# Reading the interface of a minibinder for YjhB

The starting design is a 67-residue minibinder modelled against the ADP-ribose pyrophosphatase YjhB, of the NUDIX family. All structures here are computed, so read every effect on binding as a prediction, not a measurement.

Target: MSVRVTGVVIEDGHVLLLDQDTGGGRSWSLPGGKVEAGETLAGALVREMREETGAEVEVGRLLYVCDHVPAGVVHITFEARRVGGVLGDVAGTDTRPIRAVAFVALADLPGLGFGERFVELARAGFPGAGSYMGEKAAIGL

Starting design: GNLIKVNIEKKSGEKVEVEAKTPKELKALLIQALAKALGFAPASYAGINDDYEDFTDEQIIRLIQEQ

The predicted pose of the binder on its target:
Amino acid sequence: MSVRVTGVVIEDGHVLLLDQDTGGGRSWSLPGGKVEAGETLAGALVREMREETGAEVEVGRLLYVCDHVPAGVVHITFEARRVGGVLGDVAGTDTRPIRAVAFVALADLPGLGFGERFVELARAGFPGAGSYMGEKAAIGL
Amino acid sequence: GNLIKVNIEKKSGEKVEVEAKTPKELKALLIQALAKALGFAPASYAGINDDYEDFTDEQIIRLIQEQ
Repeated sequence: MSVRVTGVVIEDGHVLLLDQDTGGGRSWSLPGGKVEAGETLAGALVREMREETGAEVEVGRLLYVCDHVPAGVVHITFEARRVGGVLGDVAGTDTRPIRAVAFVALADLPGLGFGERFVELARAGFPGAGSYMGEKAAIGL
Repeated sequence: GNLIKVNIEKKSGEKVEVEAKTPKELKALLIQALAKALGFAPASYAGINDDYEDFTDEQIIRLIQEQ
């Protein structure tokens, strides 16, 4: 069983995303990753945001807890706020190729393969923040 | 190069064909097929790929077959 944390950073109606090569194509996605031994959830998110985006963040609200049962993974989504760093300044131990880091308008997310449900939740200010939402797909991810 | 082909029949009766140039690409495409079958949005494929990093191709194929 593993835990993965994901960060939602929204500035002026734009969400911070990564464009990554998945080996099967490109994918724009929310930044995040596995919680390592000895880390708090917030600590893991701060580290992942730095490694993947170059951003320094403050972790805000817990948004949603989801599971992904076949993989044995708990996915936890947090709101986060950028407080520093240089976007795209990623030099790290991460072997995944990150092609771009960008703020993307919420209206453009469906064209990047995000479910409409995620856009609806984001536009509504993430109602029910702090809730268990079932499978990760249920929040449009 | 040679192509690696995998044909999978789901419990639903739907057939999935995956074709890749390398074993690494094959694993990524198998995970994408699974994520699609489970209802994930394409924007989640990178994260879902990470969720299955320790699974074998055969384990992933069996999960697809169960859909």

The binder sits mainly on its second helix and the preceding loop. Its Phe40 lies against target His68, Lys136, Ala137 and Leu141, while its Ala41 and Ala43 make backbone hydrogen bonds to the target. Farther along, binder Asp50 and Asp51 pair with target arginines, and binder Tyr52 covers target His68, Pro70 and Ala71.

Each mutant is built on the running best, initially this design. Residues belong to the binder unless marked as the target's.

## The second helix and its approach loop

Ala41→Pro changes a loop residue that touches target Phe114 and shares a backbone hydrogen bond with target Leu141. The mutant's predicted grip is no tighter or looser than before, and it is set aside. Proline, lacking an amide hydrogen, loses the bond, but its packing against target Phe114 and Gly115 may compensate.

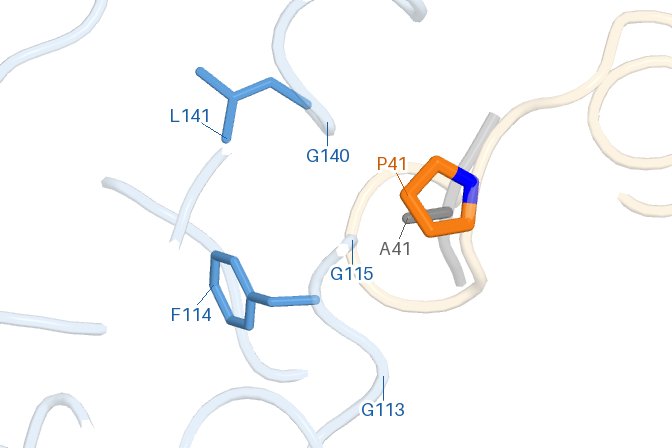
Ala41→Pro, with the old side chain gray, the new one orange and target residues, including Phe114, Gly115 and Leu141, blue. Dashes in these pictures mark polar contacts in a single prediction; some don't hold up in repeat predictions, and the text doesn't count them.

Ala46→Lys/Asp51→Tyr replaces an alanine that grazes target Gln20, Thr22, Ser27 and Ser29, and an aspartate bonded to target Arg4 and His75. The binder is expected to bind far less tightly. No reliable placement emerges; the missing salt bridge, the added bulk or both could be responsible.

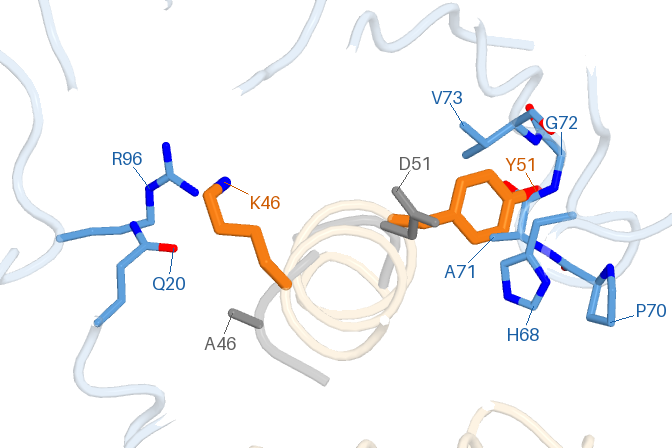
Ala46→Lys/Asp51→Tyr overlaid on the earlier pose, near target Gln20, His68 and Val73.

Ile48→Thr/Tyr52→Asp alters two neighbours of target His68: the isoleucine brushes it, and the tyrosine both covers and hydrogen-bonds to it. In predicted binding, the running best has a large advantage. The mutant cannot be placed with confidence, perhaps because smaller polar residues leave this surface uncovered.

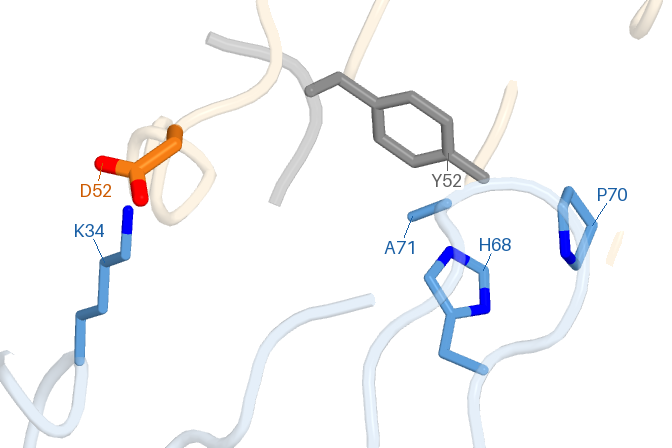
Tyr52→Asp overlaid on the earlier pose, near target His68, Pro70 and Ala71.

Tyr52→Asn changes only the ring lying on target His68, Pro70 and Ala71. This mutant likely ranks far below the running best in modelled binding. Its position is also uncertain. Asparagine can still form hydrogen bonds, so the ring's reach and broad face probably matter.

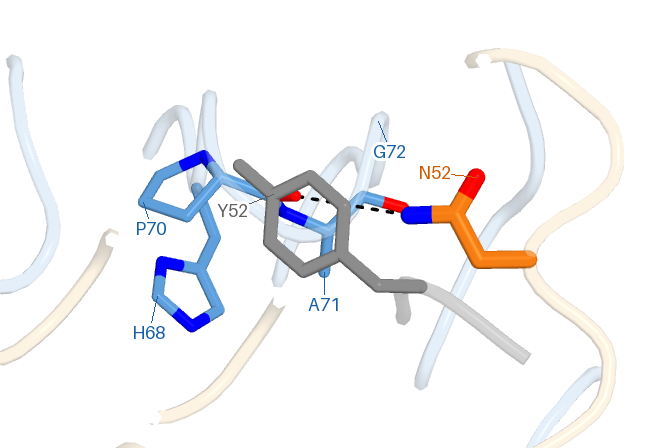
Tyr52→Asn beside target His68, Pro70 and Ala71.

Gly47→Gln/Asp50→Gly replaces a glycine with no lasting contact and an aspartate salt-bridged to target Arg96. Predicted binding improves greatly, making this the running best. Gln47 hydrogen-bonds to target Thr6, Lys136 and the Leu30 backbone, while Gly50 keeps a backbone bond to target Arg4. Ser44 also gains a bond to target Lys136, and Glu53 a salt bridge to target Lys34. Glutamine's long polar arm plausibly fills a vacancy, though the two substitutions share the credit.

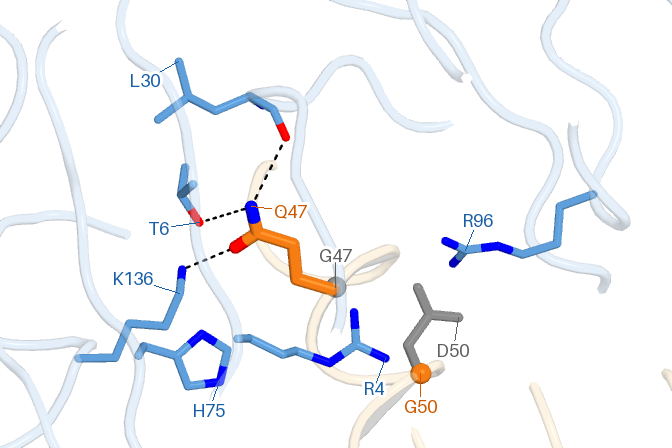
Gly47→Gln/Asp50→Gly among target Arg4, Thr6, Leu30, Arg96 and Lys136.

Ala28→Val/Ser44→Gln enlarges a first-helix alanine resting on target Gly23 and the serine bonded to target Lys136. The prediction: a much worse binder. There is no dependable pose, and one or both sites may lack room for a larger side chain.

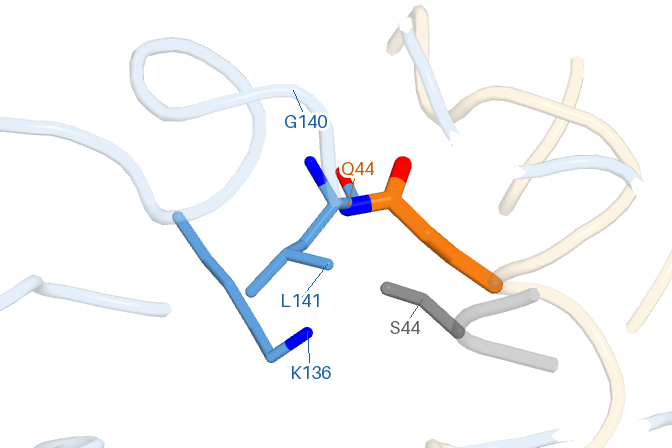
Ser44→Gln overlaid on the earlier pose, near target Lys136, Gly140 and Leu141.

Ala43→Met lengthens a residue that touches target Phe114 and bonds, backbone to backbone, with target Gly113. The computed grip is far looser than before. Methionine reaches target Leu112, and some packing appears elsewhere, but Ala41 loses its hold on target Phe114 and Leu141. The bulk seems to displace the loop, a reminder that new contacts can cost existing ones.

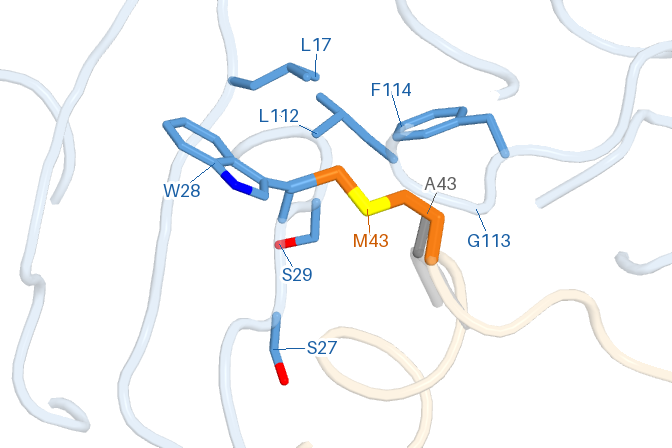
Ala43→Met beside target Leu112, Gly113 and Phe114.

Ala41→Pro/Asn49→Gln revisits the alanine on target Phe114 and Leu141 and extends an asparagine that skims target Thr22. The mutant is expected to bind more tightly and becomes the running best. Pro41 meets target Gly115, Gly140 and Leu141, Gln49 lies against target Arg96, and Ser44 switches its bond from target Lys136 to the target Leu141 backbone. Proline alone was neutral earlier, so the gain may depend on Gln49 or on the changed background.

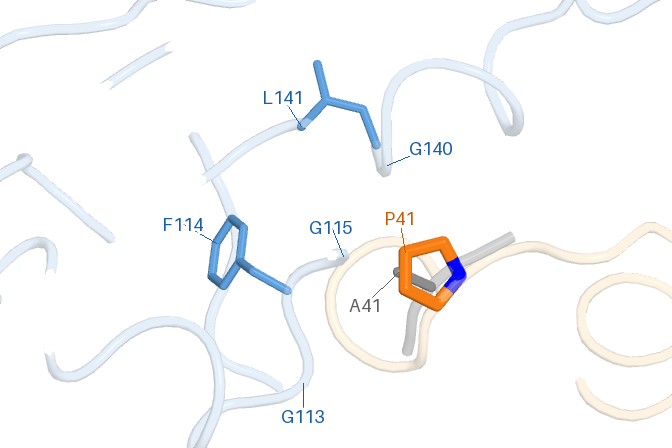
Ala41→Pro beside target Gly115, Gly140 and Leu141.

## The rim and outer surface

Leu63→Phe puts a ring where a third-helix leucine touches target Pro70. The predicted advantage goes to the running best. Phenylalanine touches the same proline, so the contacts do not explain the loss.

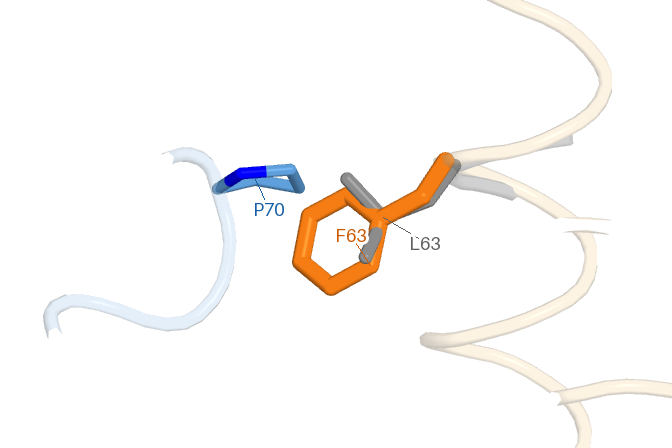
Leu63→Phe beside target Pro70.

Lys15→Glu reverses a charge on the second strand, where there is no persistent target contact. In modelled binding the mutant ranks alongside the running best, and it is not kept. Glutamate finds no partner either, probably being too distant to matter.

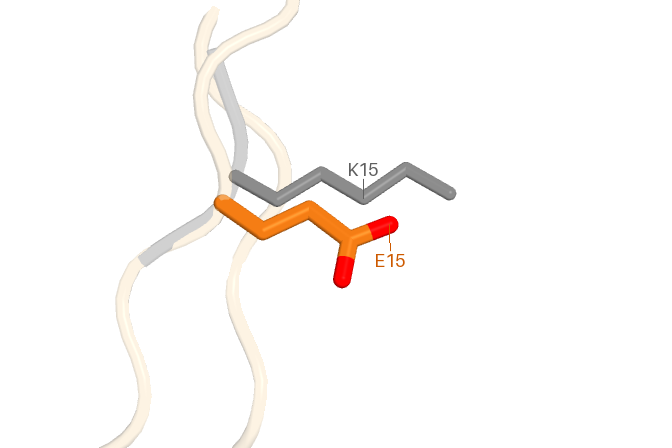
Lys15→Glu, with no target residue near enough to draw.

Glu25→Pro alters a first-helix residue that only grazes target Gly23. Predicted binding worsens. That faint contact disappears, and proline's constrained backbone may disturb how the helix sits.

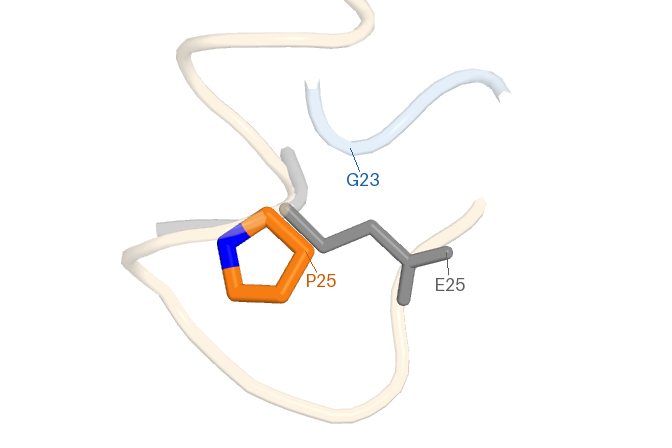
Glu25→Pro beside target Gly23.

## Around target Lys136 and Arg4

Gln47→Gly/Gly50→Asp restores two starting residues, replacing the glutamine bonded to target Thr6, Leu30 and Lys136 and a glycine now barely reaching target Arg4 and Arg96. The prediction: a worse binder. Asp50 regains its salt bridge to target Arg96, but position 47 loses its bonds and Leu38 and Pro41 lose packing. The bridge apparently cannot repay those losses.

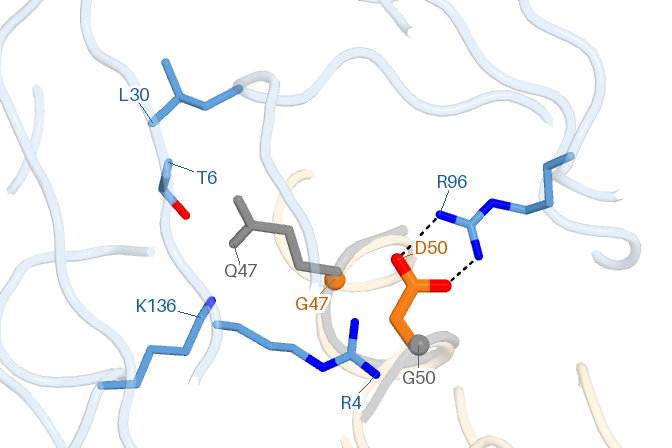
Gln47→Gly/Gly50→Asp among target Arg4, Thr6, Arg96 and Lys136.

Phe40→Ser/Ser44→Asn changes the ring nestled among target His68, Lys136, Ala137 and Leu141, and the serine bonded to the target Leu141 backbone. The modelled grip is much looser. Asn44 bonds to both target Lys136 and Leu141, but Ser40 makes no lasting contact. Losing the ring is the likelier cause, although this pair cannot establish that.

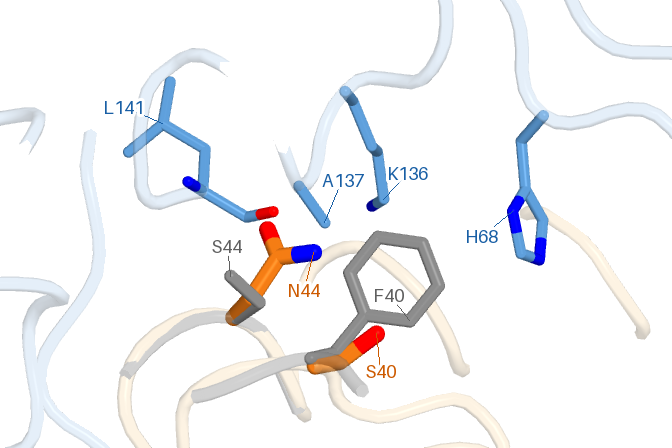
Phe40→Ser/Ser44→Asn beside target His68, Lys136, Ala137 and Leu141.

Gln47→Ile/Asp51→Val puts hydrocarbon in place of the amide bonded to target Thr6 and Lys136 and the carboxylate bonded to target Arg4 and His75. The binder is expected to bind far less tightly. No trustworthy pose results, plausibly because neither new side chain can satisfy those polar groups.

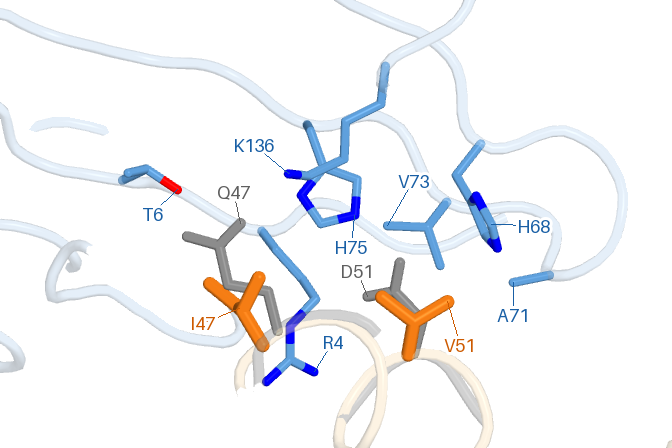
Gln47→Ile/Asp51→Val overlaid on the earlier pose, near target Arg4, Thr6, His75 and Lys136.

Phe40→Glu places a charge where the ring meets target His68, Lys136, Ala137 and Leu141. Computed binding favors the running best by a wide margin. Glu40 forms a salt bridge with target Lys136, but the ring's packing vanishes, and Pro41 and Ser44 lose contacts too. Despite the lysine, this site seems to need nonpolar surface more than an opposite charge.

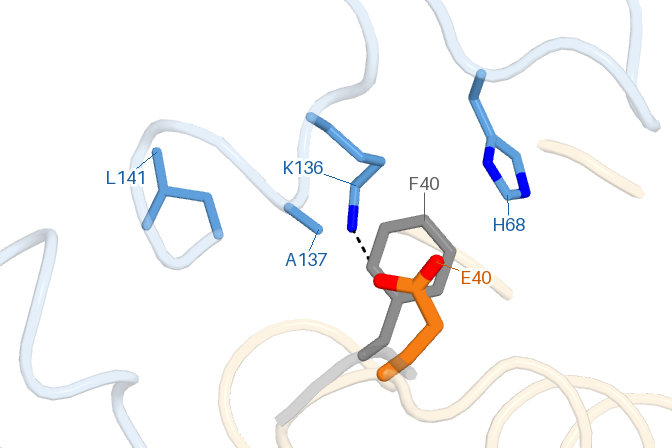
Phe40→Glu beside target His68, Lys136, Ala137 and Leu141.

## The first helix and the patch around target His68

Leu38→Met changes a first-helix residue resting on target Pro70. The mutant ranks above the running best in predicted binding and takes its place. Met38 touches both target Pro70 and His68, and Gln32 gains target Gly24, although Pro41 and Leu63 give up some packing. The longer, unbranched chain probably spans this patch better.

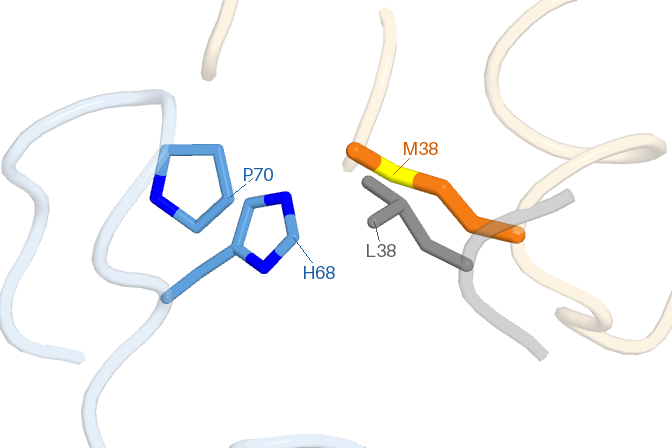
Leu38→Met beside target His68 and Pro70.

Lys24→Asn/Phe55→Ile replaces a first-helix lysine with no regular target partner and a loop phenylalanine lying on target Ala71. Modelled binding worsens. Asn24 also lacks a partner, and Ile55 only brushes that alanine, though Leu63 regains target Pro70. Isoleucine's shorter reach may be responsible, but an effect of Asn24 cannot be excluded.

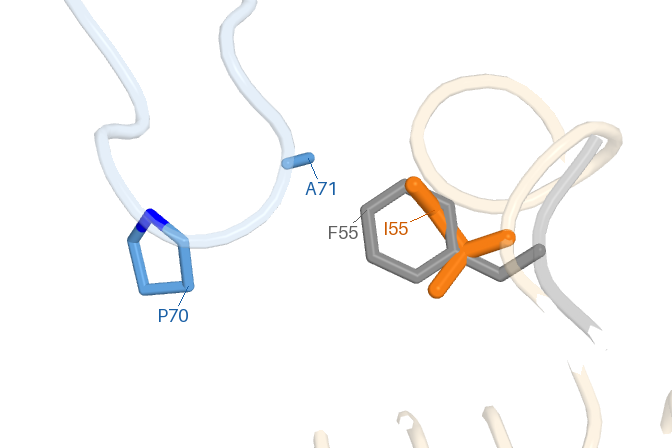
Phe55→Ile beside target Pro70 and Ala71.

Phe40→Met offers a flexible nonpolar chain to the ring's partners, target His68, Lys136, Ala137 and Leu141. The prediction: a far worse binder. Met40 retains only target His68, and contacts shift at Pro41 and lapse at Gln32. Hydrophobicity alone appears insufficient without the ring's size and flat shape.

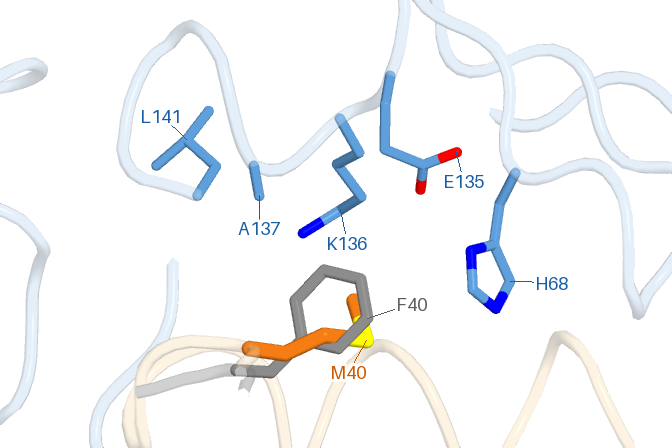
Phe40→Met among target His68, Lys136, Ala137 and Leu141.

Leu29→Gln makes a first-helix residue polar where it touches target Gly24. The predicted grip is about the same, and the running best stays. Gln29 just skims target Gly23 and Gly24, suggesting that the leucine's contact contributes little.

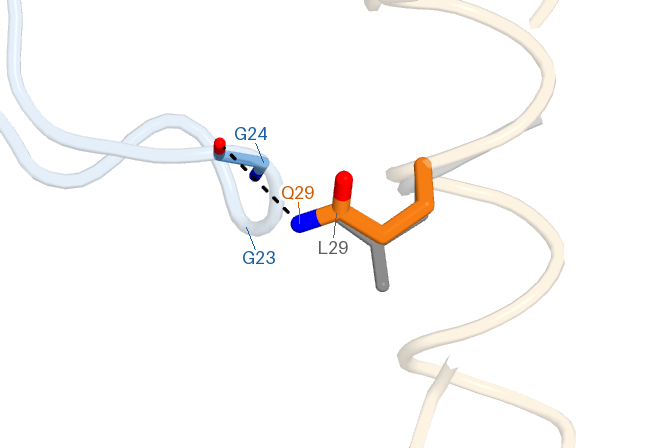
Leu29→Gln beside target Gly23 and Gly24.

## The whole interface

The best design carries Leu38→Met/Ala41→Pro/Gly47→Gln/Asn49→Gln/Asp50→Gly. It is predicted to bind far better than the start, and its interface is modelled with confidence.

Final design: GNLIKVNIEKKSGEKVEVEAKTPKELKALLIQALAKAMGFPPASYAQIQGDYEDFTDEQIIRLIQEQ

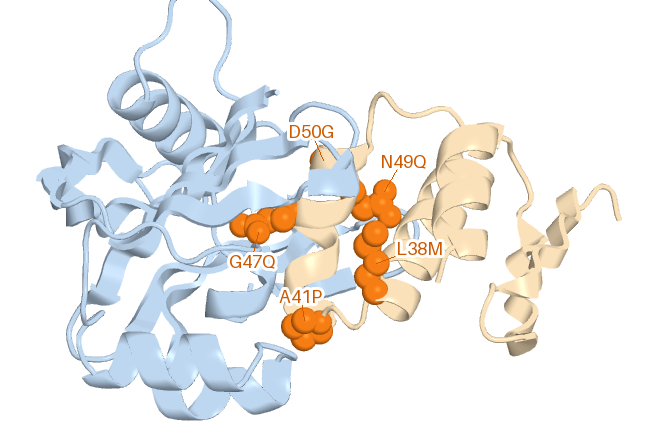
The final complex, with the target pale blue, the binder pale orange and side chains that differ from the start as orange spheres.

The predictions favor two aromatic anchors: Phe40 against target His68, Lys136, Ala137 and Leu141, and Tyr52 across target His68, Pro70 and Ala71. Beside them, they prefer flexible methionine at 38, leucine over phenylalanine at 63 and, less certainly, a ring at 55.

They also favor a polar face on the second helix, with Gln47 reaching target Thr6 and Lys136, and Asp51 pairing with target Arg4 and His75. That evidence comes from double substitutions: Gln47 is favored together with Gly50, as Pro41 is with Gln49. Position 43 is best kept small, and perhaps 28, 44 and 46 too.

The changes to avoid, by these predictions, are removing either aromatic anchor, making 47 and 51 both nonpolar, putting proline at 25 and adding bulk where the binder's backbone meets target Gly113.